Nanobody design review: RNA polymerase subunit Rpo5

The target was the archaeal DNA-directed RNA polymerase subunit Rpo5.

Target sequence: MKIDILKHTLVPHHEIHEILSAEEVEKLLKTYKIKKEDLPQILVTDPVVKAIGAKEGDVIKIIRRSPTAGESVAYRLVVRKEII

Starting nanobody (VHH), numbered sequentially along the chain: QVQLVESGGGVVQTGDSLMLSCTVSGHTSSIFYMGWFRQTPRKQREFVAAIRWSDGSTIYGNSVKGRFTVSRDNAKNMVYLRMNSLKPEDTAVYFCAVQLHDLGPRFKENIVDYWGQGTQVTVSS

A model of the two together, with the target as the first chain:
């Protein structure tokens, strides 16, 4: 599922948020030899997470485009509470 | 496809300075970090330094902090490593590295997407 959150007040740049399938998550983790828990976190209560319908345990791919920096890709694990 | 070529390695004396260069070529869609790792025969590759491509901010490994400086020239698609106050323990093959994706703050070998061929730095006592 892909959603453009450009007009969201908390995200000033053009961003596309995609919930990864189980197969896509497995490939990501295998490619980089990491665990899901190694990914940076985003709260289940985050307005963007709510807007795209992501649930605790989902991995979100964030594609950000900038005129000056080009395209960037980030991955986040949806969690109920951040671990400090 | 991104290709990385290091240069500037060589044999120097303890206390000397040396500058490594890395030329980036090919099609780059997005770069999160570029940086340097080094390897001795006994060890896994060790993180040395990285520079964030978007804003130029830098991160250093503890063993080189204060002695090494990483920098970039976006116009020339180059990244540099200036190594001051070199010690015998800095002897290693130095690799240029590119990380494409934001997977968190850690700079470990497993998250590097592209590697250069390596350039030898040898520091004599």
């Amino acid at each position: 599922m892909k959603i453009d959150i450009l007009k969201h007040t908390l995200v000033p740049h053009h961003e596309i948020h995609e919930i990864l399938s189980a197969e896509e998550v497995e490939k990501l983790l295998k490619t980089y030899k990491i665990k899901k828990e190694d990914l940076p976190q985003i709260l289940v209560t985050d307005p963007v997470v709510k807007a795209i319908g992501a649930k605790e345990g989902d991995v979100i791919k964030i594609i950000r485009r900038s005129p000056t920096a080009g395209e960037s890709v980030a991955y986040r694990l949806v969690v109920r509470k951040e671990i400090i | 496809q991104v290709q990385l070529v290091e240069s500037g390695g060589g044999v120097v004396q303890t206390g000397d300075s040396l500058m490594l260069s890395c030329t980036v070529s090919g099609h780059t869609s997005s770069i999160f970090y570029m940086g340097w790792f080094r390897q001795t025969p006994r060890k896994q590759r060790e993180f040395v330094a990285a520079i964030r491509w978007s804003d130029g901010s830098t991160i250093y490994g503890n063993s080189v902090k204060g002695r090494f400086t990483v920098s970039r020239d976006n116009a020339k698609n180059m990244v540099y490593l200036r190594m001051n106050s070199l010690k015998p323990e800095d002897t290693a093959v130095y690799f240029c590295a590119v990380q494409l994706h934001d997977l968190g703050p850690r700079f470990k070998e497993n998250i590097v997407d592209y590697w250069g061929q390596g350039t030898q730095v040898t520091v004599s006592s």

All structures and binding outcomes here were predicted by computation, and none was measured.

Variant 1. S30Q replaced the binder's Ser30, a CDR1 residue that lay against target Glu71. With S30Q, predicted binding came out stronger than for the starting design. Gln30 packed against target Ala69 and Ser72 and formed a backbone-to-backbone hydrogen bond with Glu71. The longer side chain may have helped seat CDR1 where a loop of the target runs into a strand. This variant became the current lead.

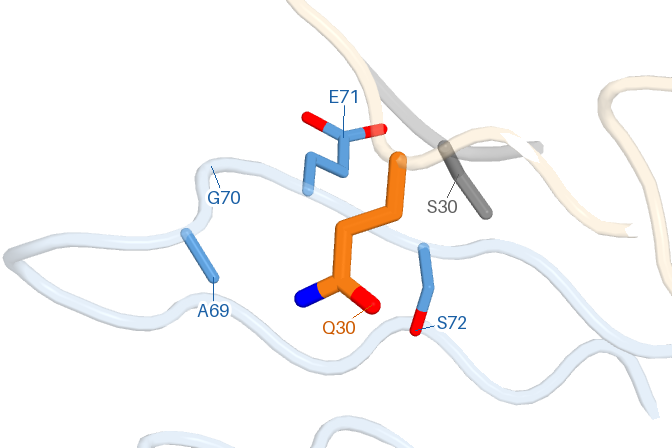
S30Q near target Ala69, Gly70, Glu71 and Ser72, with the old binder overlaid on the new pose, the old side chain gray, the new one orange and target residues blue. Dashes in these pictures mark polar contacts in a single prediction; the text counts only contacts that most of the models share.

Variant 2. W53R changed the binder's Trp53, which sat in CDR2 and had no consistent contact with the target. The W53R variant was predicted to lose affinity. Arg53 only grazed target Ala69, while the binder's Gln30 gave up its contacts with Ala69 and Ser72 and its backbone pairing with Glu71, instead packing on Glu71 and hydrogen bonding to it differently. The cost was probably indirect, through a disturbed CDR1. Trp53 was kept.

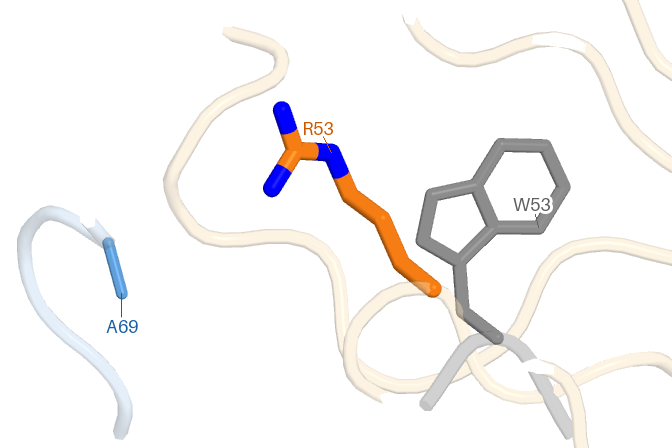
W53R beside target Ala69.

Variant 3. Q30H replaced the binder's Gln30, which touched target Ala69 and Ser72 and paired with the Glu71 backbone. Carrying Q30H, the binder was expected to attach less firmly than the current lead. His30 merely rested against Glu71, much as serine had. Flexible glutamine apparently fitted this edge better than either a short side chain or a rigid ring, and it stayed.

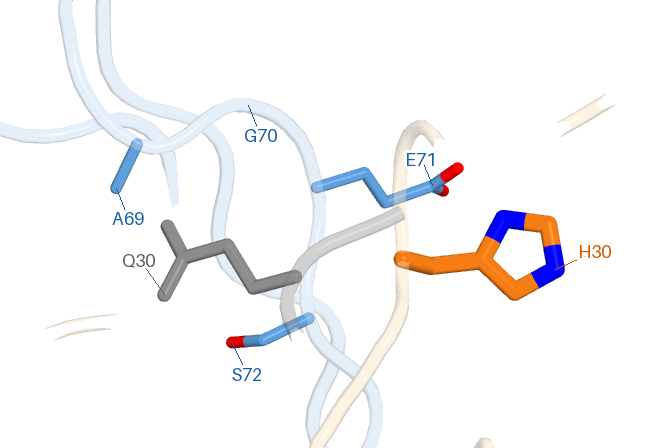
Q30H with target Ala69, Gly70, Glu71 and Ser72.

Variant 4. L103Y altered the binder's Leu103 in CDR3, which packed against Tyr32 on a target helix and Tyr75 on a target strand. Following L103Y, the target was predicted to be bound far worse than by the current lead. No reliable pose emerged, so new contacts could not be assigned. A larger ring with a polar hydroxyl may have been a poor match for the space by the two tyrosines. Leu103 was retained.

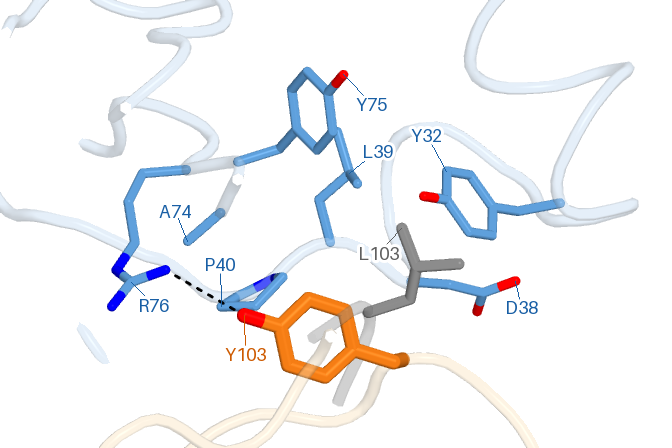
L103Y among target Tyr32, Asp38, Leu39, Pro40, Ala74, Tyr75 and Arg76.

Variant 5. D102H replaced the binder's Asp102 in CDR3. Its backbone hydrogen bonded to the backbone of target Val73 and Tyr75, and it also packed on Ala74 and formed a salt bridge with Arg76. With D102H, computed binding came out far weaker than for the current lead. The complex could not be modelled with confidence. Histidine lacks the negative charge that complements Arg76 and adds bulk beside the paired backbones, and either could have mattered. Asp102 remained.

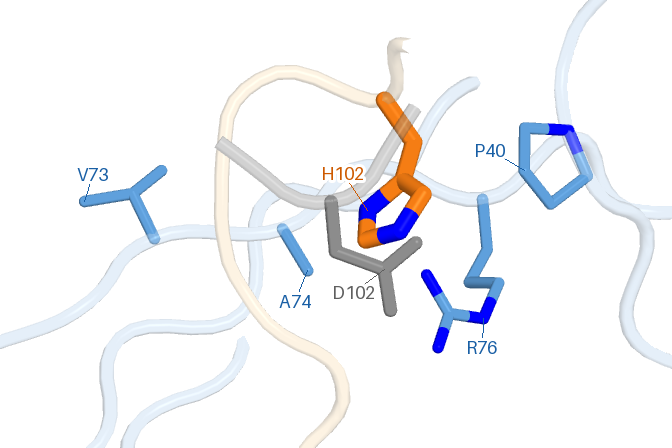
D102H with target Pro40, Val73, Ala74 and Arg76.

Variant 6. D113A shortened the binder's Asp113, a CDR3 residue that hydrogen bonded to target Tyr32. The D113A variant was predicted to lose a great deal of affinity, and its placement on the target was uncertain. A carboxylate is a good acceptor for a tyrosine hydroxyl, whereas a methyl group cannot accept a hydrogen bond, so loss of this bond was a likely cause. The current lead was unchanged.

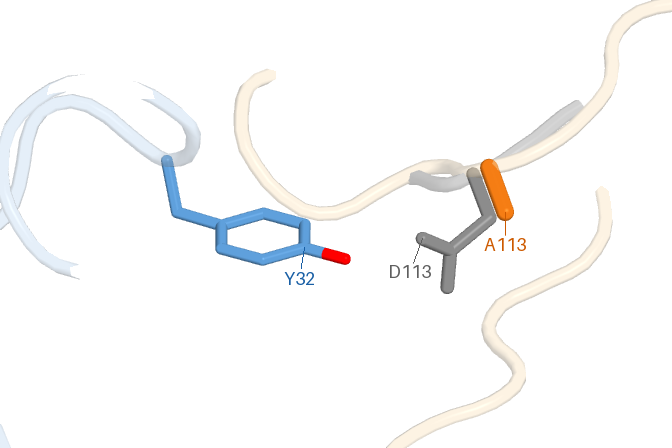
D113A beside target Tyr32.

Variant 7. D113M put a long, flexible side chain in place of the same binder aspartate, the partner of target Tyr32. Carrying D113M, the binder was expected to attach much less firmly than the current lead. It had no dependable bound pose. Methionine offers more surface than alanine, but that apparently could not stand in for a strong polar interaction. It was not adopted.

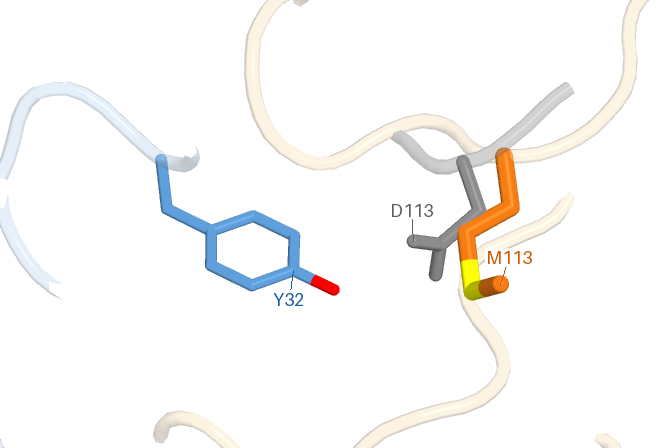
D113M beside target Tyr32.

Variant 8. D113V exchanged the binder's Asp113, with its hydrogen bond to target Tyr32, for a compact branched residue. Following D113V, the target was predicted to be bound far worse than by the current lead, again without a trustworthy pose. Nonpolar side chains of quite different size and shape had now fared alike, which pointed to a need for aspartate's polarity or charge. Asp113 stayed.

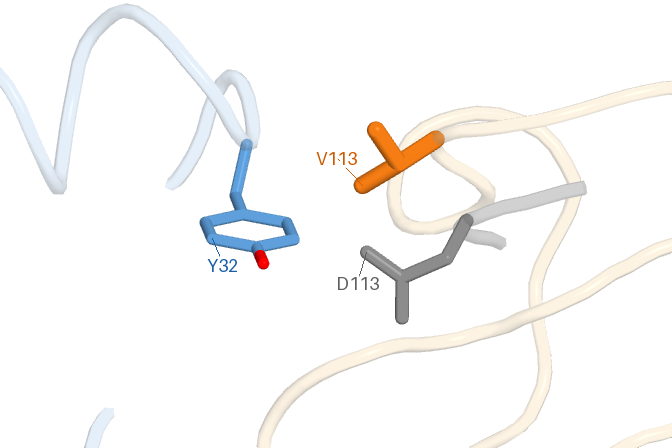
D113V beside target Tyr32.

Variant 9. D102E lengthened the binder's Asp102 by one methylene group, at the position that paired with target Val73 and Tyr75, lay on Ala74 and bridged to Arg76. With D102E, predicted binding came out far weaker than for the current lead. Yet Glu102 kept all those contacts and added a salt bridge to target Arg64. Elsewhere, the binder's Arg106 lost a hydrogen bond to the backbone of target Asp38. The extra length may have shifted CDR3, although the contacts did not fully explain so large a drop. Aspartate was kept.

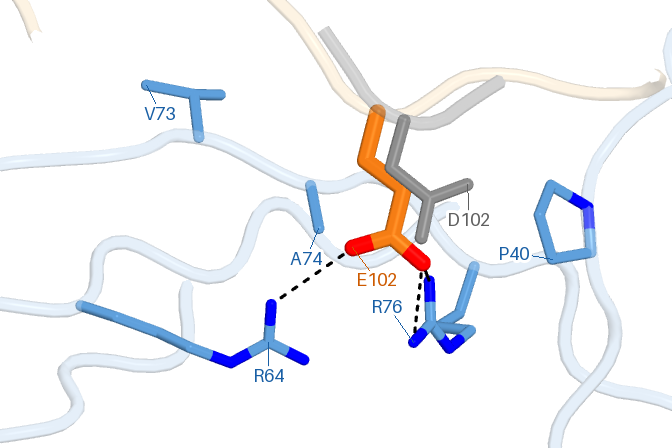
D102E with target Pro40, Arg64, Val73, Ala74 and Arg76.

Variant 10. G104L added a side chain at the binder's Gly104, a CDR3 residue that only brushed target Pro40. The G104L variant was predicted to lose much of its affinity, and no convincing complex was obtained. Leucine may have crowded the target loop around Pro40, or CDR3 may have needed a backbone shape that glycine adopts more easily. Gly104 was retained.

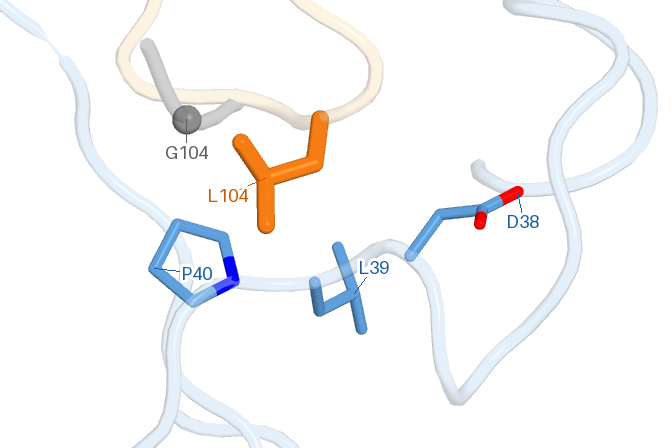
G104L near target Asp38, Leu39 and Pro40.

Variant 11. H101Y enlarged the binder's His101 in CDR3, which in the current lead packed against target Val73. Carrying H101Y, the binder was expected to attach about as firmly as before. Tyr101 kept the Val73 contact and also reached target Tyr32 and Tyr75. The site seemed to accommodate either ring, but the wider contact brought no clear predicted benefit, and His101 was carried forward.

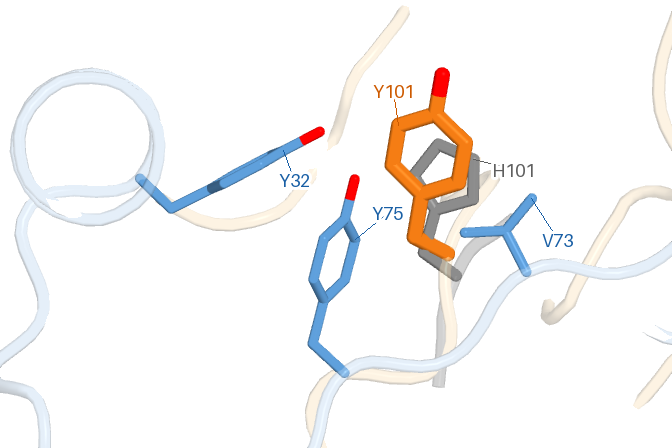
H101Y with target Tyr32, Val73 and Tyr75.

Variant 12. S29W placed a large aromatic residue at the binder's Ser29 in CDR1, which had made only glancing contact with target Glu71. Following S29W, the target was predicted to be bound about as well as by the current lead. Trp29 lay against target Glu71 and Val73, and the binder's Gln30 also came to pack on Glu71. This position probably sat at the rim of the interface, where bulk had room but added little. Ser29 remained.

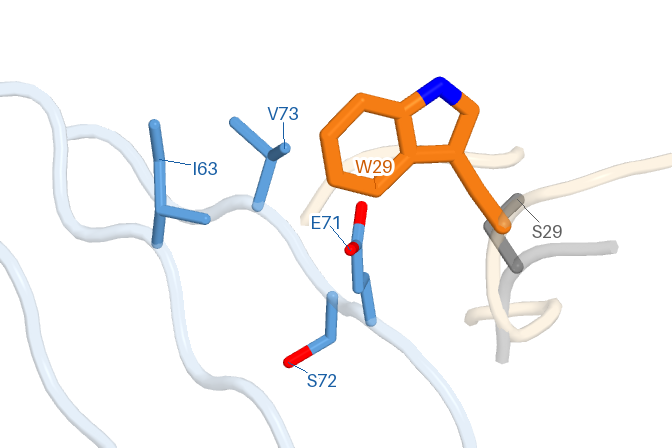
S29W near target Ile63, Glu71, Ser72 and Val73.

Variant 13. L103Q substituted a polar residue of similar size for the binder's Leu103, which nestled against target Tyr32 and Tyr75. With L103Q, computed binding came out far weaker than for the current lead. The binder could not be placed reliably. An amide is costly to bury without hydrogen-bonding partners, and together with L103Y the result suggested that this site wanted a nonpolar side chain shaped like leucine. The substitution was dropped.

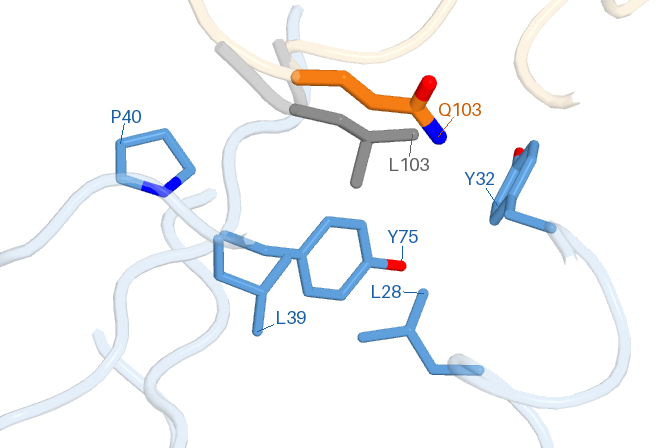
L103Q, with the variant overlaid on the earlier design's pose, among target Leu28, Tyr32, Leu39, Pro40 and Tyr75.

Variant 14. D102A trimmed the binder's Asp102 to a methyl group, where it had bridged to target Arg76 and lain along Val73, Ala74 and Tyr75. The D102A variant was predicted to suffer a large loss of affinity, and its pose was unresolved. Alanine can in principle make the same backbone hydrogen bonds, so these seemed insufficient without the aspartate side chain. The current lead stood.

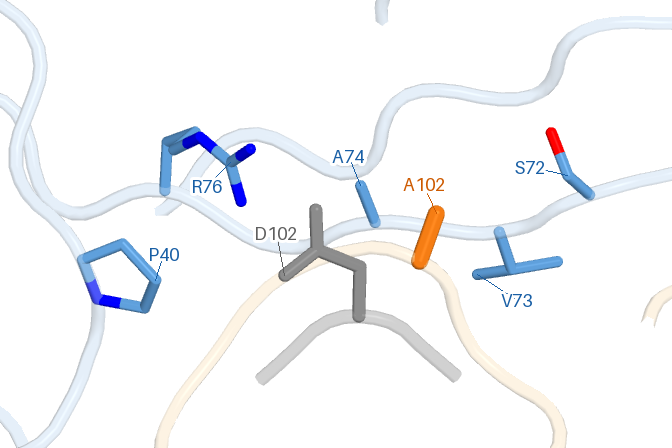
D102A, with the variant superimposed on the earlier design's pose, near target Pro40, Ser72, Val73, Ala74 and Arg76.

Variant 15. D102Y introduced an aromatic ring at the binder's Asp102, the partner of the target strand from Val73 to Arg76. Carrying D102Y, the binder was expected to attach far less firmly than the current lead. No credible binding arrangement was found. Tyrosine can stack against arginine, but here it apparently could not replace a short, charged side chain. Asp102 was kept.

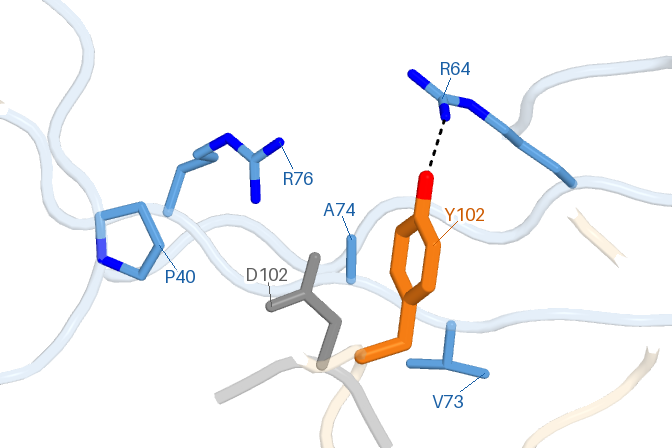
D102Y with target Pro40, Arg64, Val73, Ala74 and Arg76.

Variant 16. I111L swapped the binder's Ile111, a CDR3 residue packed against target Tyr32, for its isomer. Following I111L, the target was predicted to be bound better than by the current lead. Leu111 still packed on Tyr32, and the binder's His101 gained a hydrogen bond to that tyrosine. Moving the branch point away from the backbone may have let CDR3 settle more closely around the ring. This variant, S30Q+I111L, became the current lead.

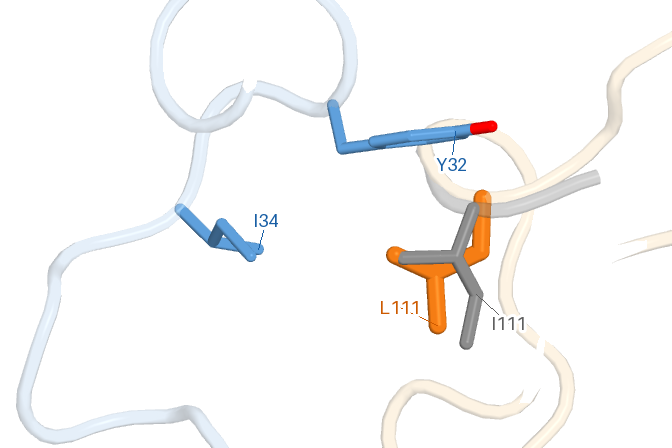
I111L beside target Tyr32 and Ile34.

Variant 17. D102E was tried again, now alongside Leu111, with the binder's Asp102 still engaging target Val73, Ala74, Tyr75 and Arg76. With D102E, predicted binding came out far weaker than for the current lead. Glu102 preserved those contacts, this time without a bridge to target Arg64, and the binder's Arg106 again lost its hydrogen bond to the target Asp38 backbone. The repeat supported the inference that side-chain length mattered here as well as charge. Aspartate stayed.

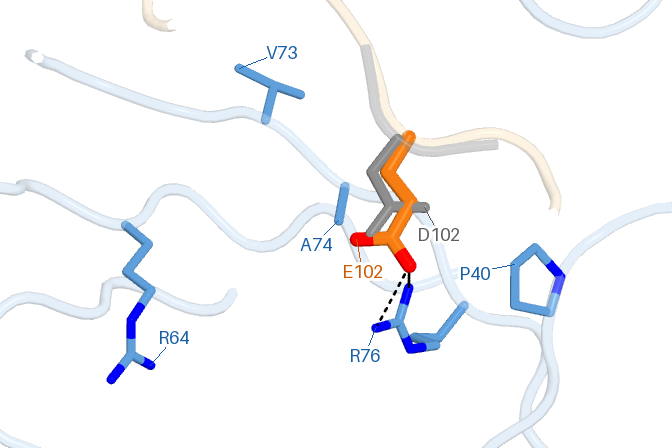
D102E in the Leu111 background, with target Pro40, Arg64, Val73, Ala74 and Arg76.

Variant 18. L111M replaced the binder's Leu111, which rested on target Tyr32, with an unbranched side chain. The L111M variant was predicted to lose affinity. Met111 made only light contact with target Tyr32 and Ile34. Isoleucine and leucine had both packed against the tyrosine, so the slimmer, more mobile methionine probably filled this space less well. Leu111 was retained.

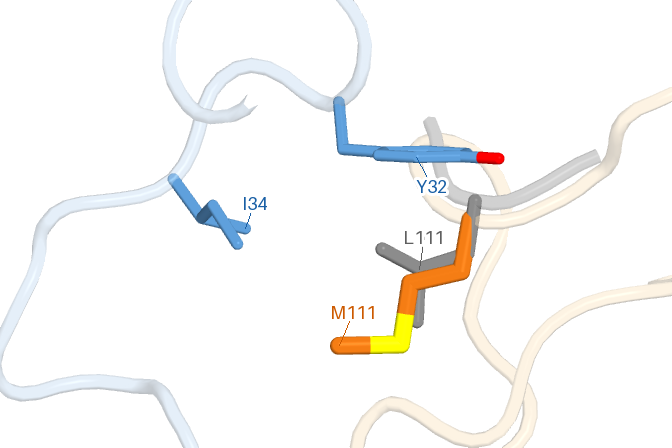
L111M beside target Tyr32 and Ile34.

Variant 19. D102S put a small hydroxyl side chain in place of the binder's Asp102, which paired with the backbone of target Val73 and Tyr75, touched Ala74 and bridged to Arg76. Carrying D102S, the binder was expected to attach much less firmly than the current lead, and the model gave no dependable pose. Being short and polar was apparently not enough without the negative charge. The current lead was kept.

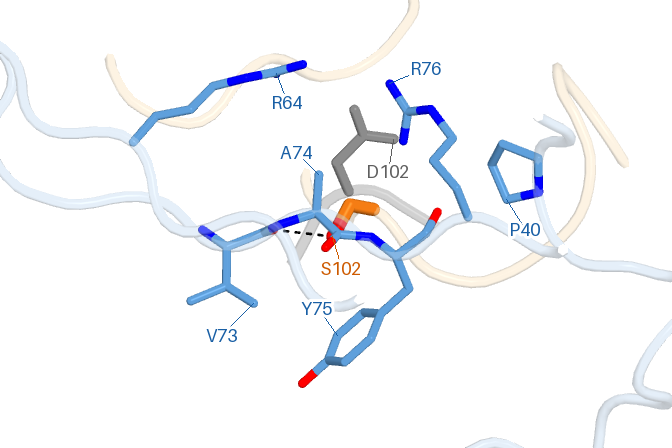
D102S with target Pro40, Arg64, Val73, Ala74, Tyr75 and Arg76.

The best design overall was S30Q+I111L. Its interface was modelled with confidence, and it was predicted to bind far better than the starting nanobody.

Final sequence: QVQLVESGGGVVQTGDSLMLSCTVSGHTSQIFYMGWFRQTPRKQREFVAAIRWSDGSTIYGNSVKGRFTVSRDNAKNMVYLRMNSLKPEDTAVYFCAVQLHDLGPRFKENLVDYWGQGTQVTVSS

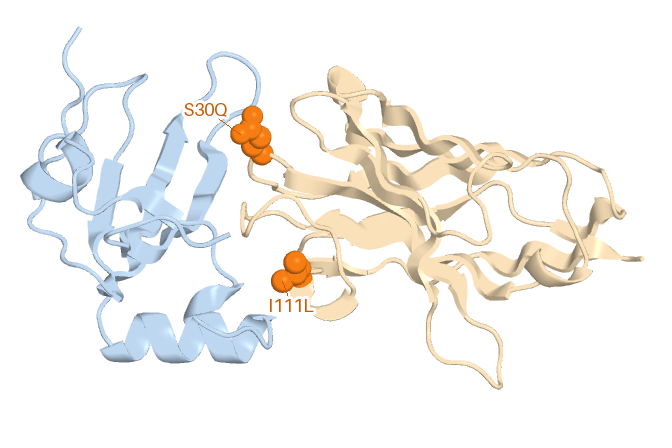
The whole final complex, with the target pale blue, the binder pale orange and the side chains that differ from the start shown as orange spheres.

The predictions favored a binder whose CDR3 both paired with the target strand from Val73 to Arg76 and surrounded target Tyr32. Along the strand, they called for aspartate at binder position 102, with backbone hydrogen bonds to Val73 and Tyr75 and a salt bridge to Arg76. Every replacement tried there, even glutamate, was heavily penalized. They also favored leucine at binder position 103, against Tyr32 and Tyr75, and glycine at 104, next to Pro40.

Around target Tyr32, the preferred binder residues were aspartate at 113 for hydrogen bonding and leucine at 111 for packing, ahead of isoleucine and methionine. Position 101 accepted histidine or tyrosine when compared alongside Ile111. The binder's Arg106 and Asn110 bonded to the backbone of target Asp38 and Tyr32 respectively, though neither was substituted. In CDR1, glutamine at 30 best suited the target stretch from Ala69 to Ser72, while tryptophan at 29 made little difference.

The predictions argued against nonpolar residues at binder position 113, tyrosine or glutamine at 103, bulk at 104, and arginine in place of Trp53, even though that tryptophan had no steady target contact of its own. Added contacts alone did not reliably improve predicted binding. The gains came from modest substitutions that left the core CDR3 interactions in place.